# Substitutions in a minibinder against a Caulobacter toxin

The target is a type II toxin-antitoxin system RelE/ParE family toxin from Caulobacter.

Target sequence: MKTRFTPLSIRDLNGIARWIAADRPNAAKKVVARLKIACLNLADHPYAYPLLTDREDNGVRRAPHGRYAICYRIAADSVEVLRILDGAQDITTHI

Starting binder: QRLYDLPELTRMMKNAYRRFARANGLPFEDMNFDDDDDDDDDDDVSPATRRAYRAFFANGADSILQ

In silico complex, binder last:
Amino acid sequence: MKTRFTPLSIRDLNGIARWIAADRPNAAKKVVARLKIACLNLADHPYAYPLLTDREDNGVRRAPHGRYAICYRIAADSVEVLRILDGAQDITTHI
Amino acid sequence: QRLYDLPELTRMMKNAYRRFARANGLPFEDMNFDDDDDDDDDDDVSPATRRAYRAFFANGADSILQ
Repeated sequence: MKTRFTPLSIRDLNGIARWIAADRPNAAKKVVARLKIACLNLADHPYAYPLLTDREDNGVRRAPHGRYAICYRIAADSVEVLRILDGAQDITTHI
Repeated sequence: QRLYDLPELTRMMKNAYRRFARANGLPFEDMNFDDDDDDDDDDDVSPATRRAYRAFFANGADSILQ
């Protein structure tokens, strides 16, 4: 099973990196790398995380990774990463 | 809506950094977007590399999708 990214999830990664890089540019690079790995690892255990409340019918799931929430769904041959958001946000308003 | 797999995304990020660094006269080393953390210290990249990463994430990373 593969991991695939939407354009919006890539913009989420860029925004996270931009926020961190203002103060810690090498740490921003590392956070991007770790988030990519976390997204890749979803494909090994795609059903491990619960469906997102208020999006159950769309099959959207929420996997925590540190302070971030990876919002994804399971397609026929891939995990599709939809968003990568700050975990304190109301995620349903961003999906 | 187009989807991107992980090798494609990694290549796009590296290429966007190269284009940005070349256009701005910044260090030309490939930025490592992979999980293998090849700096074993907290933030011991050179000051020039640190400035290049800051500038890229502030101004250049939007081109990853282009």

All structures and binding outcomes here are computer predictions, judged by a model's score for the interface rather than measured.

## Variant 1

What does L6->A + F57->W do to the starting binder?

Prediction: The modelled interface improves, and this variant becomes the reference. In the binder's first helix, A6 keeps target L40 but gives up F5 and K36. In its second helix, the larger W57 ring trades target A28 and K29 for N14 and V32, and a backbone hydrogen bond forms with R18. Tryptophan may cover this alanine-rich surface better, though neither substitution is tested alone.

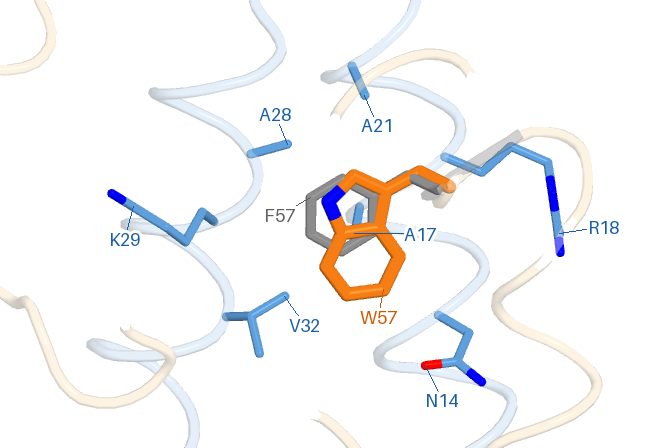
F57->W beside target N14, A17, R18, A21 and V32, with the old side chain gray, the new one orange and target residues blue. These views use one predicted model apiece and draw its polar contacts as dashes; the text counts only contacts that most of the models share.

## Variant 2

How does R2->A + L65->M fare?

Prediction: It is inferior by the score. Binder position 2 only grazes the target either way. At the end of the second helix, L65 rests against target P7, I10 and R11, whereas methionine misses R11. Branched leucine may fit this patch better.

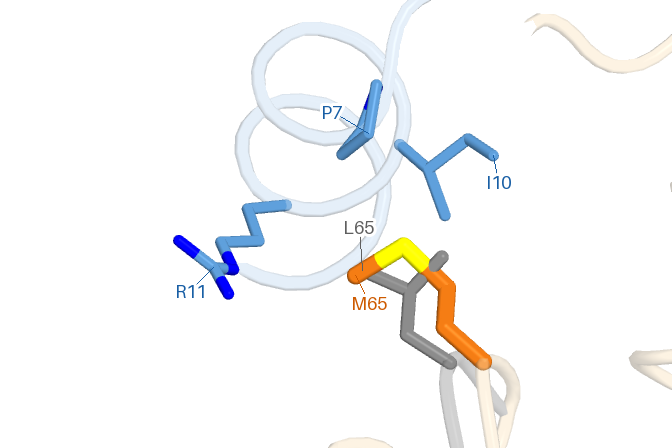
L65->M with target P7, I10 and R11.

## Variant 3

What follows from L3->P + D36->Q?

Prediction: The pair is tolerated, scoring about level, and the reference stays. Near the binder's N-terminus, P3 keeps target R4 but loses T6 and E80. In the long loop, Q36 adds target R34 to its contact with I37. These changes may offset each other, or simply matter little.

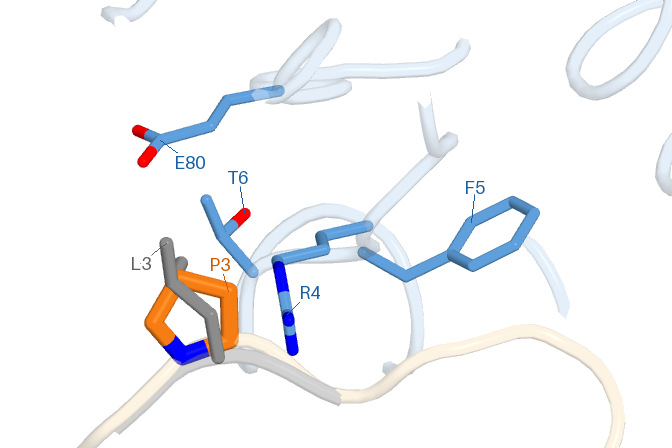
L3->P with target R4, F5, T6 and E80.

## Variant 4

What is the effect of T10->S + Y53->M?

Prediction: The pair is predicted to be advantageous and gives the new reference. Serine retains the first helix's hydrogen bond to target K36. In the second helix, flexible M53 touches target K29 as well as P25, perhaps fitting along the lysine's hydrocarbon stem. Binder N32 and F33 also engage K29, and D35 gains a salt bridge to target K30.

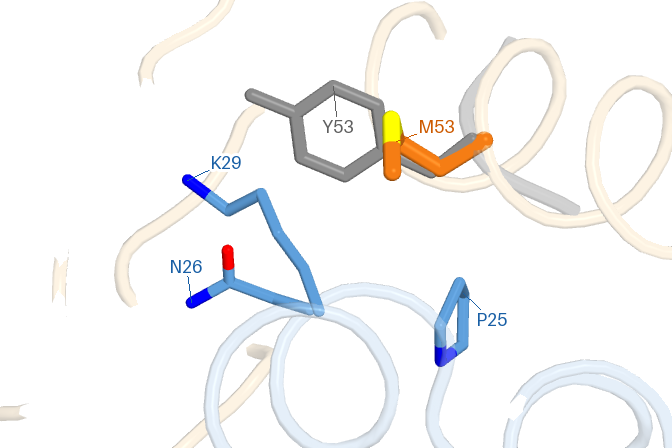
Y53->M with target P25, N26 and K29.

## Variant 5

How does the interface respond to M31->W + D34->V?

Prediction: The modelled interface deteriorates. Binder loop position 31 still touches target K29, but uncharged V34 cannot replace aspartate's salt bridge to K36. Binder F33 also loses its backbone hydrogen bond to that lysine, suggesting a less secure loop.

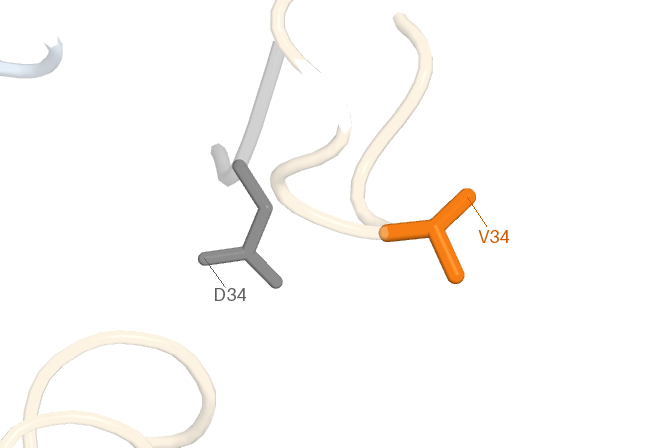
D34->V, with the old binder laid onto the new pose and no target residue near enough to draw.

## Variant 6

What happens with V45->Y + R54->E?

Prediction: This variant is far inferior by the score. In the binder's loop, Y45 adds target K29 to its N26 contact. In the second helix, E54 loses arginine's hydrogen bonds to the backbone of target A21 and A22. Glutamate cannot donate to backbone carbonyls, a likely cause, although the loop also loses salt bridges to target K30 and R34.

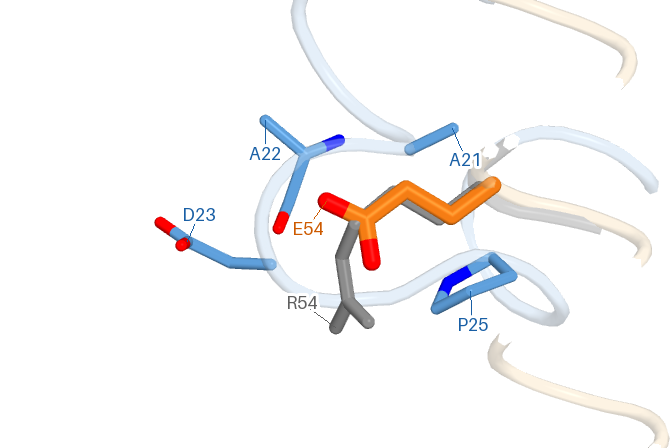
R54->E with target A21, A22, D23 and P25.

## Variant 7

Where does I64->A + L65->F leave the design?

Prediction: The pair is predicted to be severely damaging. Binder A64 loses isoleucine's light touch on target I10 and N14. F65 keeps I10 but misses P7 and R11, so a rigid ring may suit this site poorly despite being hydrophobic.

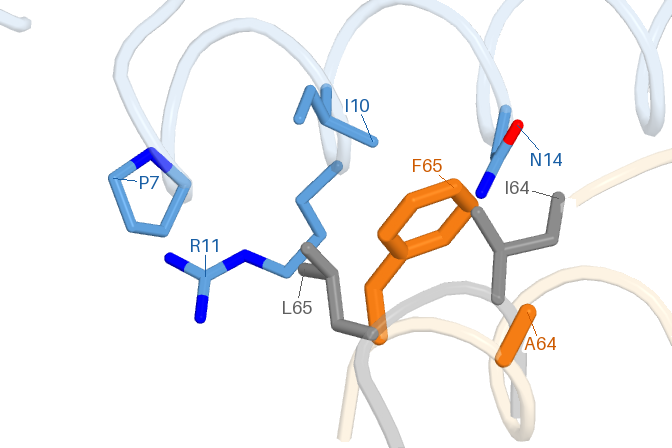
I64->A + L65->F with target P7, I10, R11 and N14.

## Variant 8

What comes of S10->D + D40->V?

Prediction: It scores below the reference. Binder D10 turns the hydrogen bond with target K36 into a salt bridge. In the loop, V40 exchanges a salt bridge to target R34 for backbone hydrogen bonds with N26 and K30. Neighboring aspartates form new salt bridges while other contacts disappear, leaving the cause unclear.

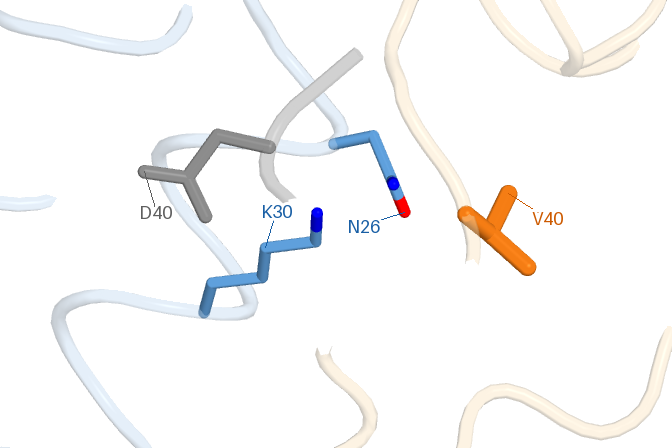
D40->V near target N26 and K30, with the old binder laid onto the new pose.

## Variant 9

How does D40->E + L65->A compare with the reference?

Prediction: The modelled interface deteriorates sharply. Binder E40 keeps its charge yet loses the salt bridge to target R34, while D35 and D37 lose theirs to K30. Small A65 reaches only target I10, probably leaving that patch underfilled.

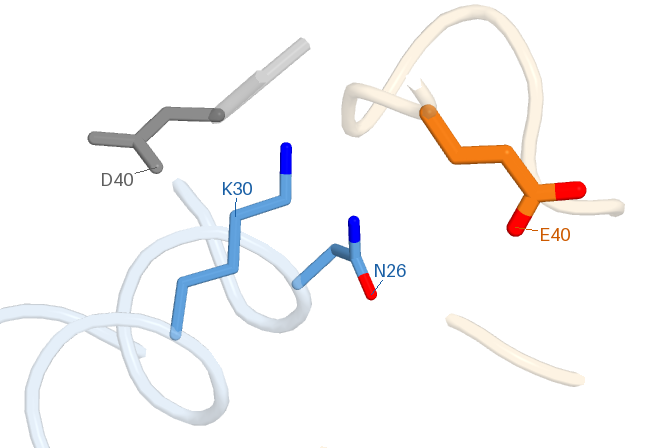
D40->E near target N26 and K30, with the old binder laid onto the new pose.

## Variant 10

What does Y4->M + D41->E do?

Prediction: The change is predicted to be damaging. Binder M4 preserves the backbone pairing with target strand residue F5 and still touches I10, but loses P7. Aromatic rings stack well on proline, which may favor tyrosine. Loop position 41 remains marginal, although binder D35 and D37 lose their salt bridges to target K30.

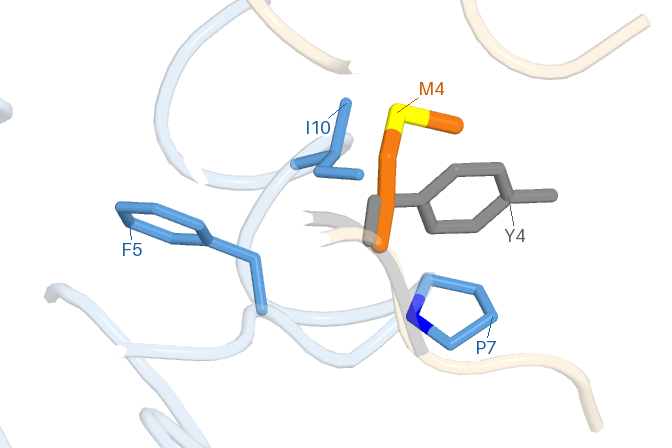
Y4->M with target F5, P7 and I10.

## Variant 11

What is the outcome of L9->N + N32->D?

Prediction: The variant is far inferior by the score, and the model cannot place it reliably. In the reference, binder L9 nestles against target F5, I10 and K36, while N32 makes a backbone hydrogen bond with K29. Putting polar asparagine into a largely hydrophobic site is a plausible cause, but the new contacts are unknown.

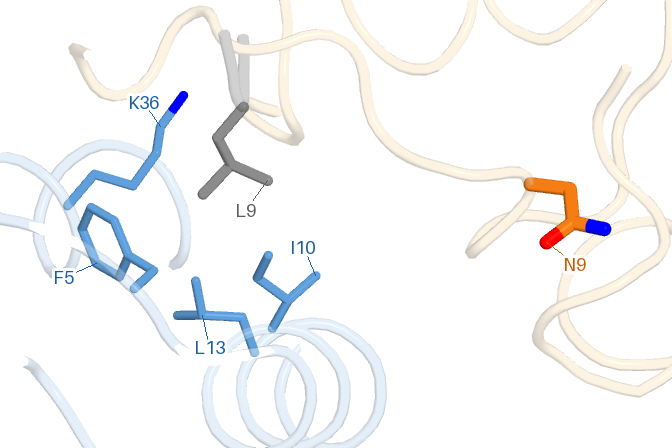
L9->N near target F5, I10, L13 and K36, with the variant laid onto the earlier design's pose.

## Variant 12

How does D39->K + S46->P fare?

Prediction: It is superior by the score and becomes the reference. Binder K39 keeps the backbone hydrogen bond with target K30, and position 46 has no stable target contact before or after. Nearby, binder D40 switches its salt bridge from target R34 to R24, and D41 engages N26 and K30, while D35 loses its bridge to K30. Proline stiffening or reduced repulsion among the aspartates may help the loop settle.

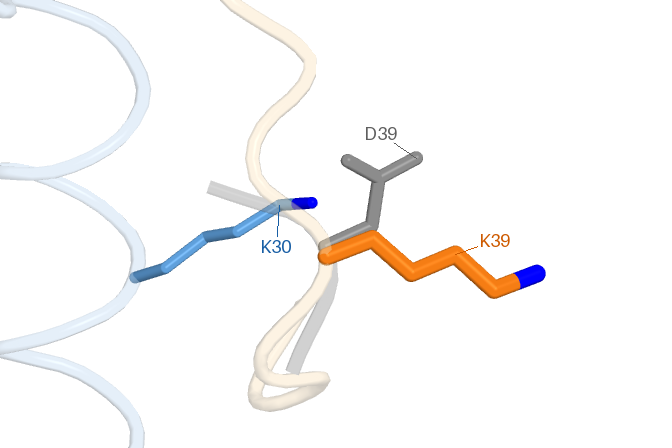
D39->K with target K30.

## Variant 13

What follows from L3->Q + D34->L?

Prediction: The modelled interface deteriorates. Binder Q3 gains a hydrogen bond to target E80 but loses T6. L34 touches target K36 without a salt bridge, and binder F33 loses its backbone hydrogen bond there. Valine at 34 brought the same losses, suggesting that the charge matters.

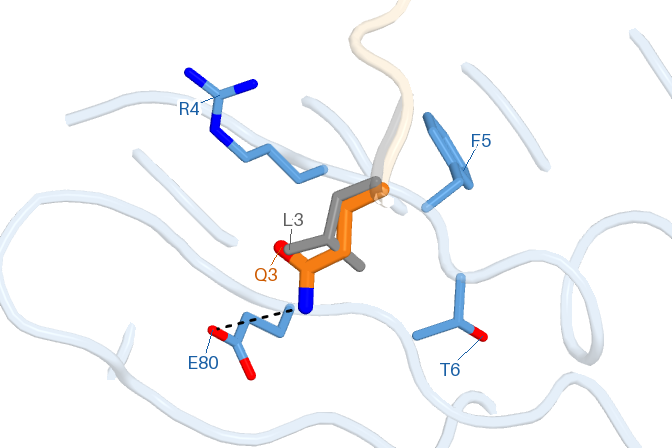
L3->Q with target R4, F5, T6 and E80.

## Variant 14

What happens with D36->W + D38->W?

Prediction: This pair scores below the reference. Binder W36 touches the same target residues as aspartate, A33, R34 and I37, while W38 spreads over N26, K29 and K30. However, binder D35 and D37 lose close contact with K30. The bulky rings may displace their neighbors, and they remove negative charge beside a basic surface.

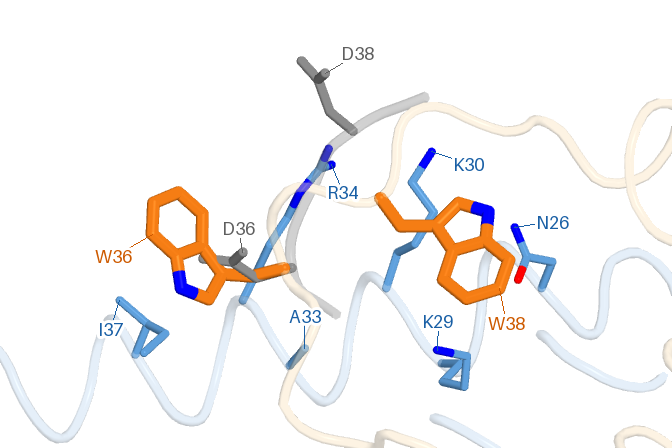
D36->W + D38->W with target N26, K29, K30, A33, R34 and I37.

## Variant 15

What is the effect of D38->R + A61->F?

Prediction: It is inferior by the score. Binder R38 places a positive charge close to target R34, where repulsion is likely. In the second helix, F61 gains target I10 but loses the backbone hydrogen bond with N14. Either substitution could be responsible.

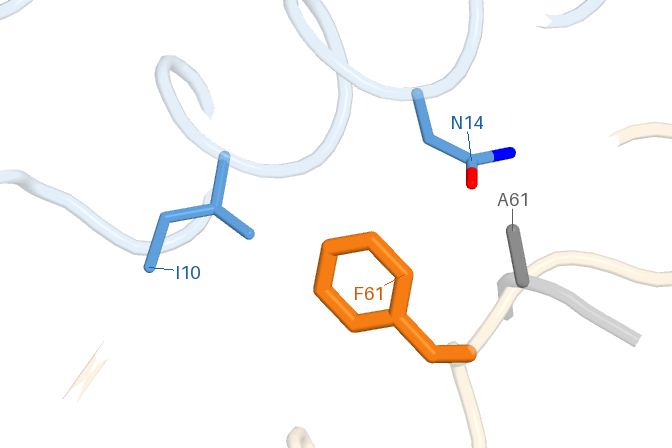
A61->F with target I10 and N14.

## Variant 16

How does the interface respond to A6->V + I64->E?

Prediction: The pair is predicted to be strongly damaging. Binder V6 still touches target L40, while E64 loses the faint contact with I10 and N14, and several loop contacts vanish. These changes do not readily explain so large a drop. As with alanine at 64, losing isoleucine may disturb the binder's own packing.

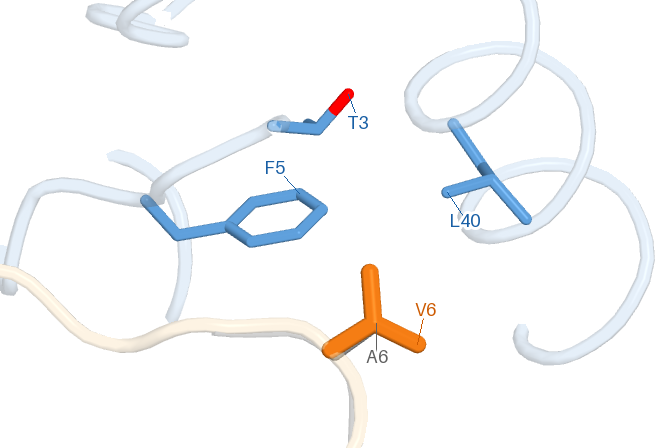
A6->V with target T3, F5 and L40.

## Variant 17

What comes of A61->V + L65->V?

Prediction: The modelled interface deteriorates, so the reference stays. Binder V61 loses the backbone hydrogen bond with target N14, and shorter V65 misses R11. Valine is also less favorable in helices, which may unsettle this end of the binder.

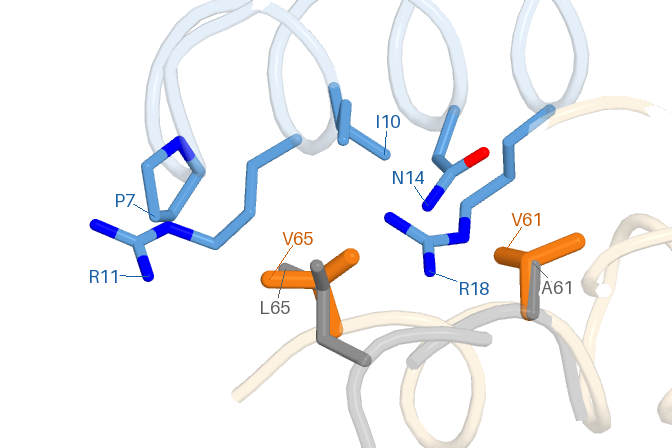
A61->V + L65->V with target P7, I10, R11, N14 and R18.

## What this target wants from a binder

The best design is variant 12, carrying L6->A + S46->P + Y53->M + F57->W + T10->S + D39->K. It scores far above the start, with a confidently predicted interface.

Final binder: QRLYDAPELSRMMKNAYRRFARANGLPFEDMNFDDDDDKDDDDDVPPATRRAMRAFWANGADSILQ

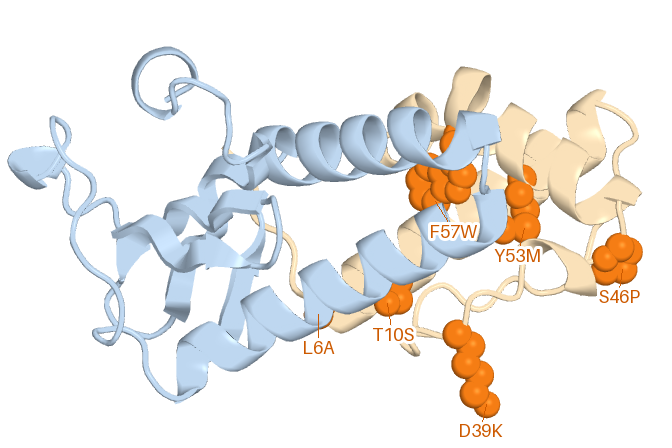
The final complex, with the target pale blue, the binder pale orange and side chains that differ from the start as orange spheres.

Because substitutions come in pairs, preferences at single positions remain inferences.

The predictions favor hydrophobic cover for target F5, P7 and I10, supplied by binder Y4, L9 and L65. Every replacement of L65 loses target R11 and belongs to a lower-scoring variant. Small residues suit binder positions 6 and 10, with a hydroxyl at 10 for target K36.

Along the binder's second helix, they favor flexible M53 against target P25 and K29, the hydrogen bond donor R54 at the backbone of A21 and A22, and aromatic W57 over A17 and A21. Binder A61 is best kept small beside target N14, and I64 retained.

For the target's basic surface, they favor a largely acidic binder loop: D34 for K36, D37 and D41 for K30, and D40 for R24. Lysine fits at binder position 39, where the contact is through the backbone, alongside proline at 46.

The models argue against a polar residue at binder position 9, an acid at 54, hydrophobic replacements at 34 or 40, and bulky or positive side chains at 38. Added contacts alone do not ensure stronger predicted binding.